The target is a DUF2283 domain-containing protein from Acinetobacter.

Target sequence: MGINIYYDSADKTIALEFYEPAQVAFNGIEIFNISASEAYKLMASLDKDIAIDGDGLTSFKFGIGVYEPNYEEEPFLPVEAIIIFIEGYYD

Starting minibinder sequence: PRVRRLDGPEPAIVLIDFEPGEPPTVRFDLGPFGRFEFPSAAEAARRPAEAAGLPPARSARRAPR

This is the structural model for those sequences.
């Protein structure tokens, strides 16, 4: 299946995490079939205000994140996960 | 915060479509849990249990019998 559901302390869902074998496509581009660097470029083309840190890239505008904790060492490997989330998930 | 993993024989399929000036549309195919479409990632994150007919996470806090 390849999906984790995250809940807050009030038992409300706040995020979904997708990982292989799940198949995630952004505008028809399957994210696990391209490199992390290509996924980063794709997200940057869609949102000019992305946030990048040691764990990945986050678009707060869209509520979508890409997790790649080893980006600096392995940018040619696919990202490890895709997160969709509501406001407050990262607070 | 707690995590629930969905188990199933088929991969989850997620289609996220971006359009200029609009929130992305998110479509799920969750195999036996159904197919869904939401007008934004926030809606898709907020309503997965309701949309898929999954029980609330509250049952996961009780000791198993």
């Amino acid at each position: 299946m390849g999906i984790n559901i995250y809940y807050d302390s009030a038992d409300k869902t706040i995020a979904l995490e997708f990982y292989e074998p799940a198949q995630v496509a952004f505008n028809g581009i399957e994210i696990f079939n391209i490199s992390a660097s290509e996924a980063y470029k794709l997200m940057a083309s869609l949102d000019k205000d992305i946030a990048i840190d040691g764990d990945g890239l986050t678009s707060f505008k869209f509520g979508i994140g890409v997790y790649e904790p080893n980006y600096e060492e392995e940018p040619f490997l696919p990202v490890e996960a895709i997160i969709i989330f509501i406001e407050g998930y990262y607070d | 915060p707690r995590v629930r993993r969905l188990d199933g024989p088929e991969p989850a399929i997620v289609l996220i479509d971006f359009e200029p000036g609009e929130p992305p549309t998110v479509r799920f195919d969750l195999g036996p849990f159904g197919r869904f479409e939401f007008p934004s990632a926030a809606e898709a994150a907020r309503r997965p249990a309701e949309a898929a007919g999954l029980p609330p996470a509250r049952s996961a806090r009780r000791a198993p019998r």

All structures and outcomes here were predicted by computer rather than measured, and real binding may differ.

The first variant combined the binder substitutions A12→F, I13→R and F18→L. A12 had made backbone hydrogen bonds with target M1 and Q23, I13 had grazed target Q23, and F18 had nestled among target F26, N27, L46, F62 and I64. Predicted affinity was severely compromised, and the starting design remained the baseline. The binder could no longer be placed with confidence. Crowding at position 12 or an underfilled pocket at 18 may have been responsible.

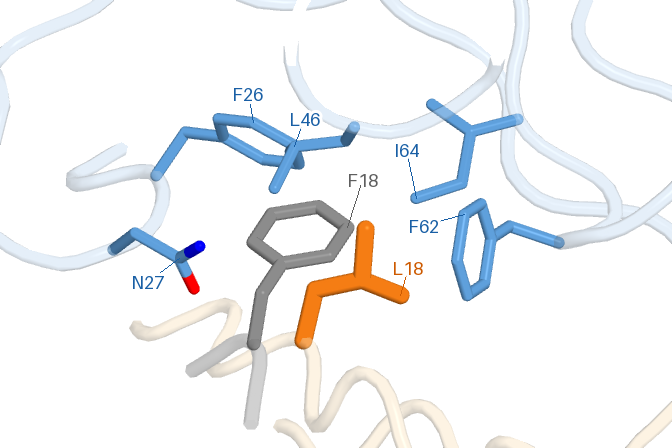
Binder F18→L beside target F26, N27, L46, F62 and I64, with the old side chain gray, the new one orange and target residues blue. Dashes in these pictures mark polar contacts in a single prediction; some don't hold up in repeat predictions, and the text doesn't count them.

Next came P1→F, A44→M and P48→A. Binder P1 had brushed target Y7, while in the helix A44 had skimmed target L16 and I84, and P48 had rested on target T13 and L16. These substitutions rendered the modelled binder less sticky. F1 met target Y6 and M44 met target I84, but A48 hardly reached target L16, and binder F18 lost target F62 and I64. The lost packing probably outweighed the gains.

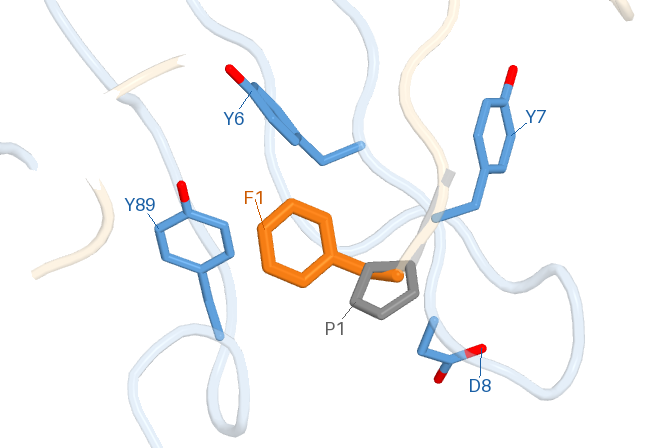
Binder P1→F with target Y6, Y7, D8 and Y89.

E10→A, E22→R and L54→K all fell in binder loops. E10 had lightly touched target M1, E22 had done the same with target F62, and L54 had no lasting partner. This variant showed poorer predicted binding. A10 formed a backbone hydrogen bond with target M1, but the binder shifted, and its I16, F18 and F28 each gave up a contact. Even peripheral changes could apparently disturb the central packing.

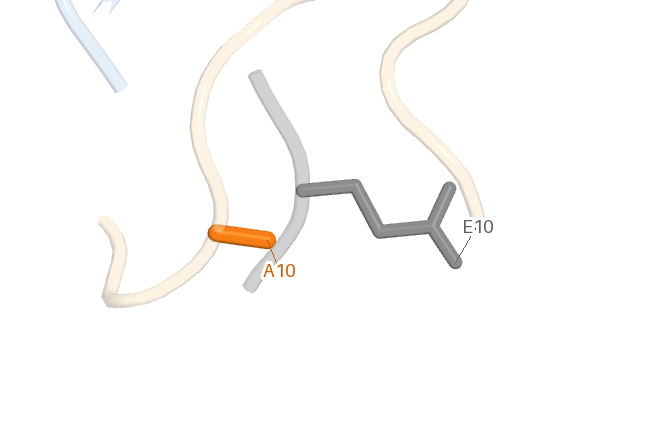
Binder E10→A, with no target residue near enough to be drawn.

L30→F changed a strand residue on the fringe of target M1, and R46→Y a helix residue whose backbone had hydrogen-bonded to target T13. Relative to the baseline, the pair made a poorer binder in the prediction. F30 reached target I3 and Y46 lay against target K12, but the T13 bond was gone, the binder moved, and its A41 left target I84. The added rings may have unseated the helix.

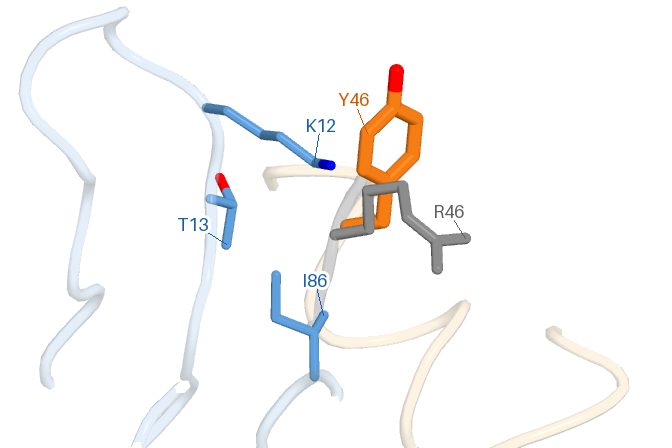
Binder R46→Y with target K12, T13 and I86.

P1→R and L15→D replaced binder residues that had only grazed target Y7 and A25, respectively. With both introduced, predicted affinity rose, and the variant became the baseline. R1 lay against target I14 and Y89 and hydrogen-bonded to the latter, while D15 stayed marginal. Arginine's long stem and polar tip offer the likelier explanation, although neither substitution was tried alone.

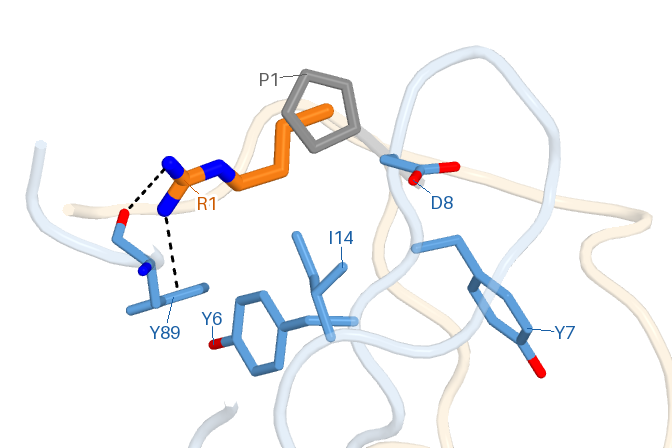
Binder P1→R with target Y6, Y7, D8, I14 and Y89.

A45→V was paired with R65→K. In the binder helix, A45 had touched target I84 and F85 and bonded through its backbone to target T13, while R65 had skimmed target Y90. Taking on the pair brought essentially no change in computed binding, so the baseline stayed. V45 spread over target T13 to A15 and I84 to I86 without the hydrogen bond, and K65 found no steady partner. Wider packing may have offset the lost bond.

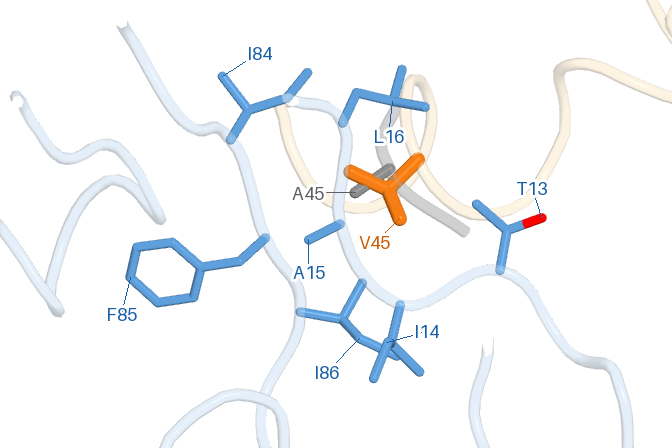
Binder A45→V with target T13 to L16 and I84 to I86.

Another variant carried R2→L, P48→L and R61→S. Binder R2, in the first strand, had paired with the backbone of target Y7 and formed a salt bridge with target D11. P48 had leaned on target L16, and R61 had brushed target N4. Predicted affinity was greatly improved, and all three were carried forward. L2 kept the pairing and traded the salt bridge for packing against target Y7, L48 still met target L16, and S61 disengaged. Binder R4 also gained a hydrogen bond to target Y7. Leucine may have suited the helix better than proline, but its share of the gain was not isolated.

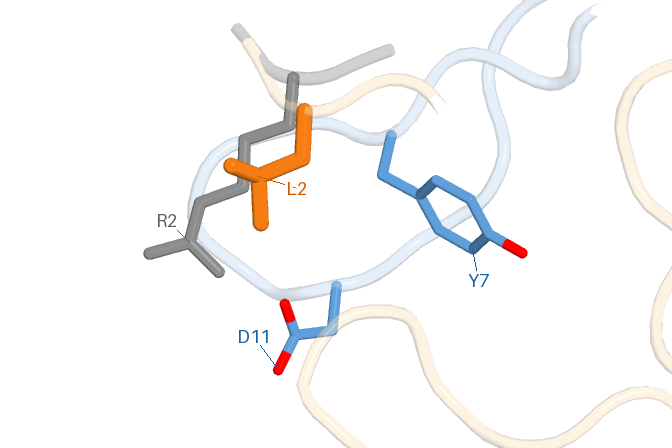
Binder R2→L with target Y7 and D11.

A45→N and R46→K altered helix neighbors whose backbones had both bonded to target T13. A45 had also touched target A15, I84 and F85, while R46 had lain on target I86 and formed a salt bridge with target E87. The pair left the binder less sticky in the model. N45 added hydrogen bonds to the target backbone, but K46 kept only a faint touch on target T13. Conserving the positive charge was apparently not enough to preserve arginine's contacts in this setting.

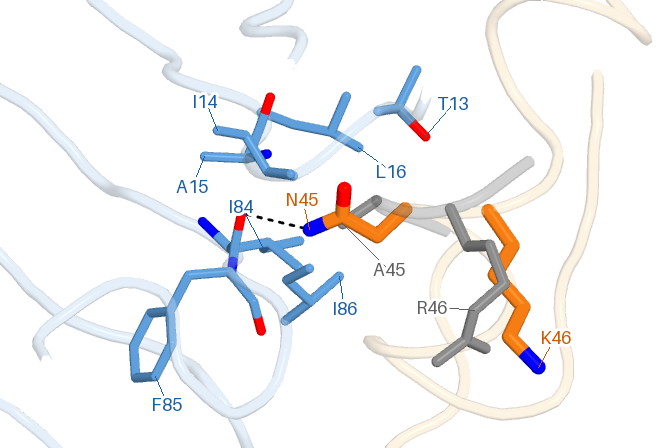
Binder A45→N and R46→K with target T13 to L16 and I84 to I86.

D7→E and R58→A were loop substitutions. Binder D7 had grazed target M1, and R58 had made a hydrogen bond to target S9 and a salt bridge with target D11. The variant showed about the same predicted binding and was not kept. E7 remained peripheral and A58 held no contact, suggesting that those polar interactions were worth little.

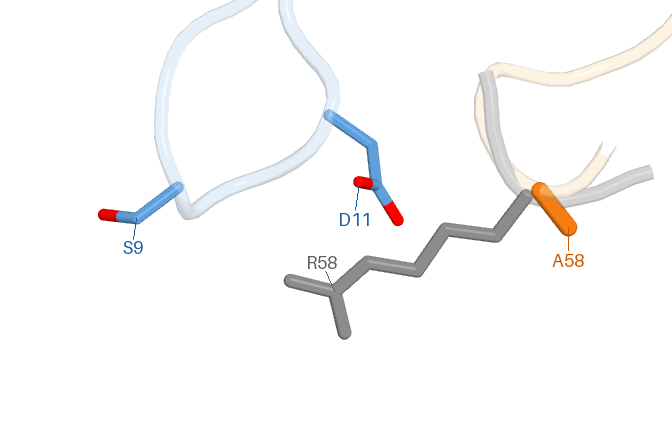
Binder R58→A with target S9 and D11.

L2→Y, R4→I and L6→T ran along the binder's first strand and the loop after it, where the old residues had paired with the backbones of target Y7, I5 and I3 and packed against that stretch. Compared with the baseline, this was predicted to be a far poorer binder. No reliable bound arrangement emerged. The strand pairing may depend on the side chains supporting it, though no single substitution could be blamed.

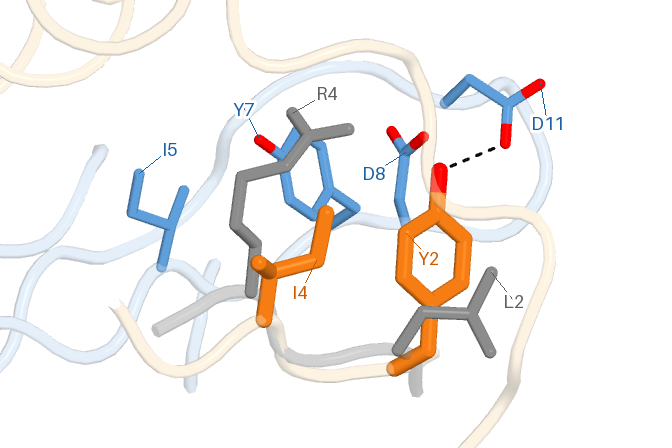
Binder R4→I and L2→Y with target I5, Y7, D8 and D11.

L2→R restored the original arginine, alongside D7→E and F33→Y. Binder L2 had paired with and leaned on target Y7, D7 had skimmed target M1, and the strand residue F33 had packed against that methionine. With these introduced, computed affinity rose, giving a new baseline. R2 kept only the backbone pairing, while E7 and Y33 touched the target much as their predecessors had. The contacts did not explain the gain, but leucine at position 2 was evidently dispensable.

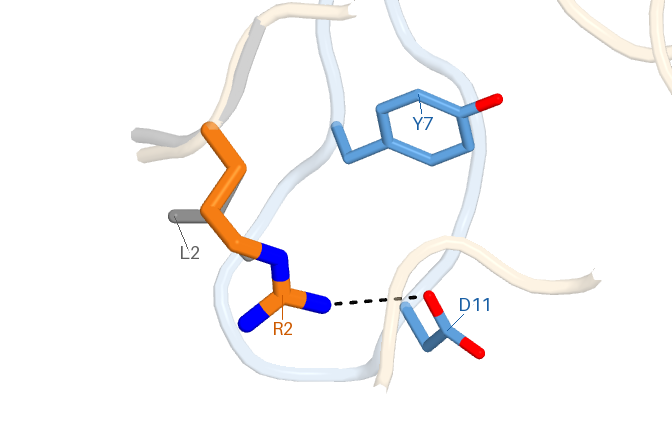
Binder L2→R with target Y7 and D11.

E7→D, G8→D and A57→S followed, all in binder loops. E7 and G8 had lightly touched target M1, and A57 had sat against target Y7 and D11. Adopting them would have left predicted binding about the same, and the baseline stood. D7 stayed marginal, D8 made a backbone bond with target M1, and S57 bonded to target D11 while staying on target Y7. Such bonds may do little more than replace those made with water.

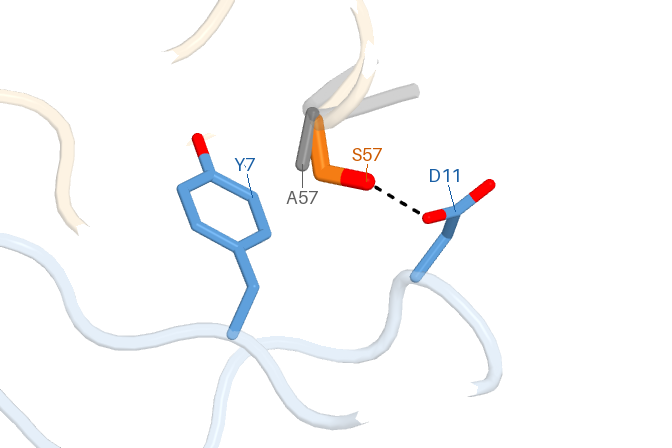
Binder A57→S with target Y7 and D11.

V14→L came with R47→Q and A57→I. In the binder's second strand, V14 had packed against target F18 and V24 and paired with target Q23 and A25. R47 had grazed target T13, and A57 had touched target Y7 and D11. Modelled affinity was badly compromised. L14 kept valine's contacts and added target I84, but Q47 and I57 held none, and binder R1 lost target Y89. Positions 14 and 57 may have little room for larger side chains.

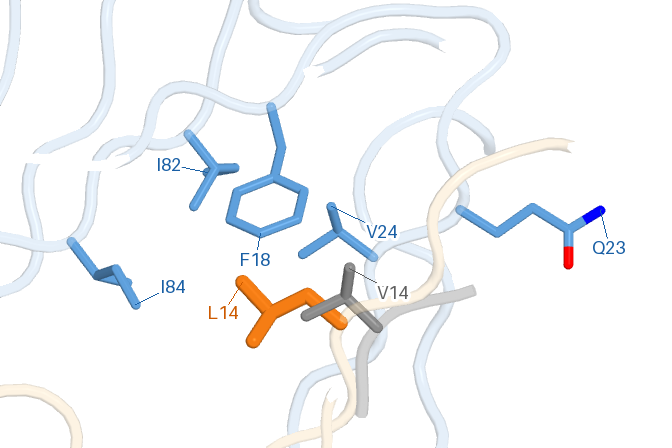
Binder V14→L with target F18, Q23, V24, I82 and I84.

A42→L, L48→K and A49→G all lay in the binder helix. A42 had skirted target F85 to E87, L48 had rested on target L16, and A49 on target I5. Together they rendered the binder much less sticky in the prediction. L42 reached target G63 and I86, and K48 still met target L16, but G49 lost target I5. A charge against a hydrophobic surface and a helix-loosening glycine were both plausible costs.

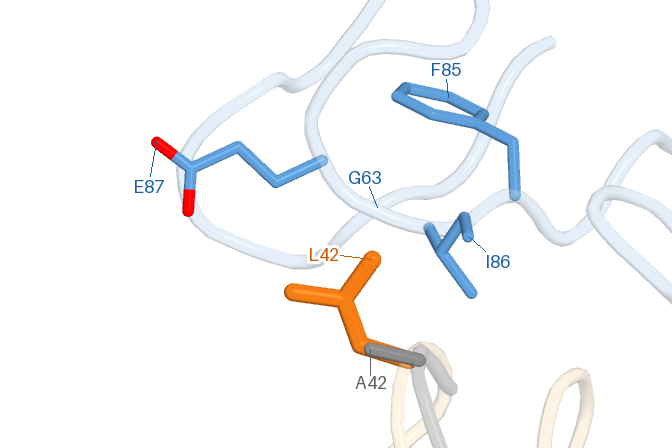
Binder A42→L with target G63, F85, I86 and E87.

E22→H, F28→W and L48→N were tried together. Binder E22 had brushed target F62, the strand residue F28 had covered target L16 and F18, and L48 had shared target L16. The variant showed far poorer computed binding. H22 disengaged, W28 added target I84, and N48 stayed on target L16, while binder A45 lost its bond to target T13. The larger ring may have displaced the helix, and asparagine probably suited this nonpolar patch poorly.

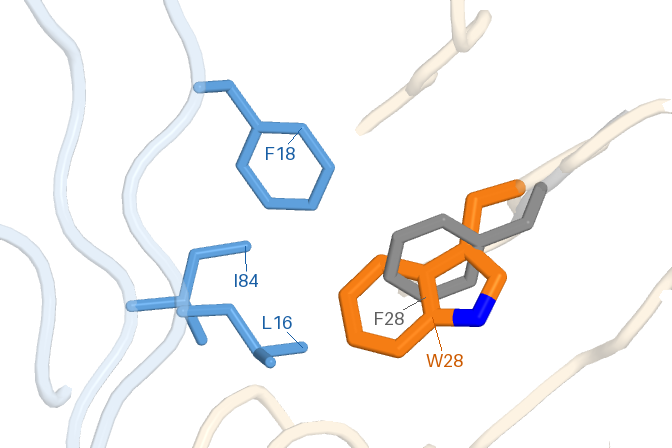
Binder F28→W with target L16, F18 and I84.

F18→W and A57→Y enlarged two binder loop residues. F18 had occupied the pocket lined by target F26, L46, F62 and I64, and A57 had touched target Y7 and D11. Against the baseline, the pair was predicted to make a weaker binder. W18 extended to target M43 and S59 and Y57 kept only target Y7, while binder I16 lost target I64 and R1 lost its bond to target Y89. The extra bulk seemed to come at the expense of existing contacts.

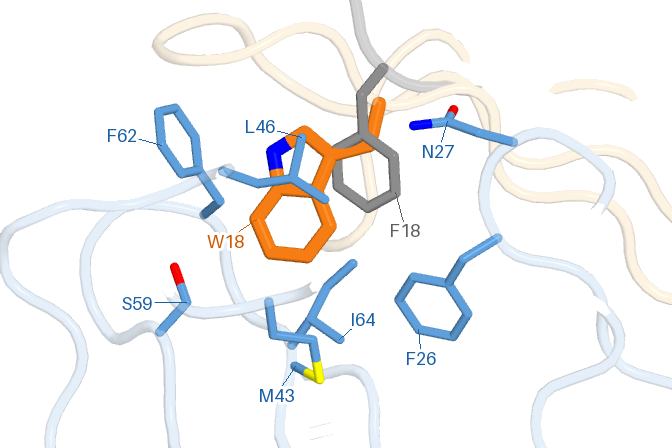
Binder F18→W with target F26, N27, M43, L46, S59, F62 and I64.

E22→R, Y33→E and A45→Y formed another variant. Binder E22 had skimmed target F62, Y33 had lain on target M1, and A45 had bonded to target T13 while touching target A15 and F85. With these in place, predicted affinity fell sharply. R22 and E33 had no steady partners, and Y45 met target L16, I84 and I86 but lacked the hydrogen bond. Tyrosine may have been too large to let the helix sit close, and glutamate was probably a poor replacement for a ring against methionine.

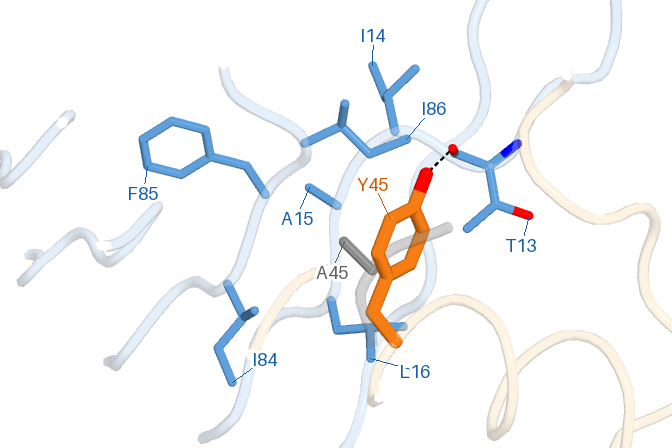
Binder A45→Y with target T13 to L16 and I84 to I86.

R1→Y and R4→I were combined with V14→L. Binder R1 had engaged target I14 and Y89, R4 had paired with target I5 and hydrogen-bonded to target Y7, and V14 had packed against target F18 and V24. Were the binder to take these on, the expected result would be a large loss of binding. Y1 moved to target Y6, I4 kept the pairing but lost the bond to target Y7, and L14 again added target I84. Losing the arginines' hydrogen bonds probably mattered. Both R4→I and V14→L appeared only in variants that fared far worse, though never alone.

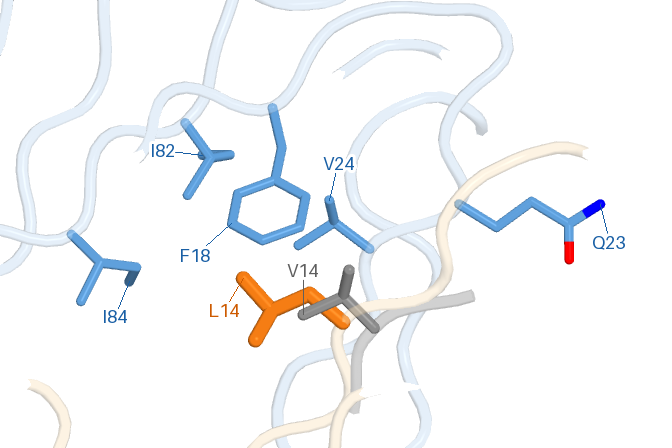
Binder V14→L with target F18, Q23, V24, I82 and I84.

The best design overall was the baseline established by L2→R, D7→E and F33→Y. It differed from the start by P1→R, D7→E, L15→D, F33→Y, P48→L and R61→S, and was predicted to bind far better, with a confidently modelled interface.

Final sequence: RRVRRLEGPEPAIVDIDFEPGEPPTVRFDLGPYGRFEFPSAAEAARRLAEAAGLPPARSASRAPR

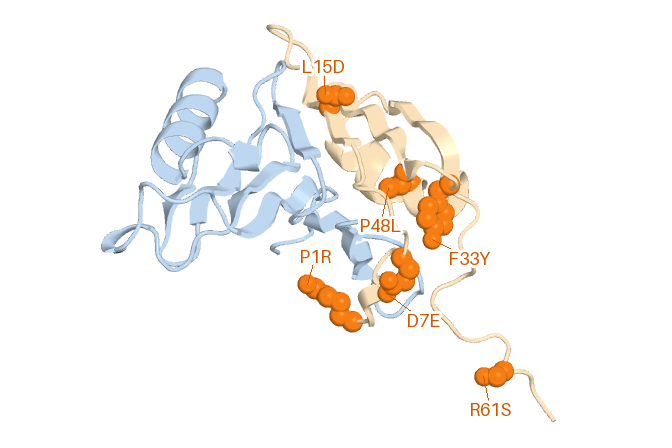
The whole final complex, with the target pale blue, the binder pale orange and side chains that differ from the start as orange spheres.

The predictions favored a binder that paired its backbone with two stretches of the target: binder positions 2, 4 and 6 with target Y7, I5 and I3, and positions 12, 14 and 16 with target Q23, A25 and N27. Hydrophobic side chains completed the fit, with binder V14 on target F18 and V24, I16 and F18 toward target F26 and I64, F28 and L48 on target L16, and an aromatic ring at 33 on target M1. In the helix, the preferred arrangement was a small residue at 45, its backbone bonded to target T13, and arginine at 46 reaching target E87. Arginines at 1 and 4 supplied hydrogen bonds to target Y89 and Y7.

Because substitutions came in groups, these preferences are inferences. The predictions argued against more bulk at binder positions 12, 14, 28 and 57, resizing binder F18, a ring at 45, polar side chains at 48, glycine at 49, and replacing the arginines at 1, 4 and 46. Salt bridges to target D11 appeared dispensable, and new contacts seldom helped when they came at the cost of established ones.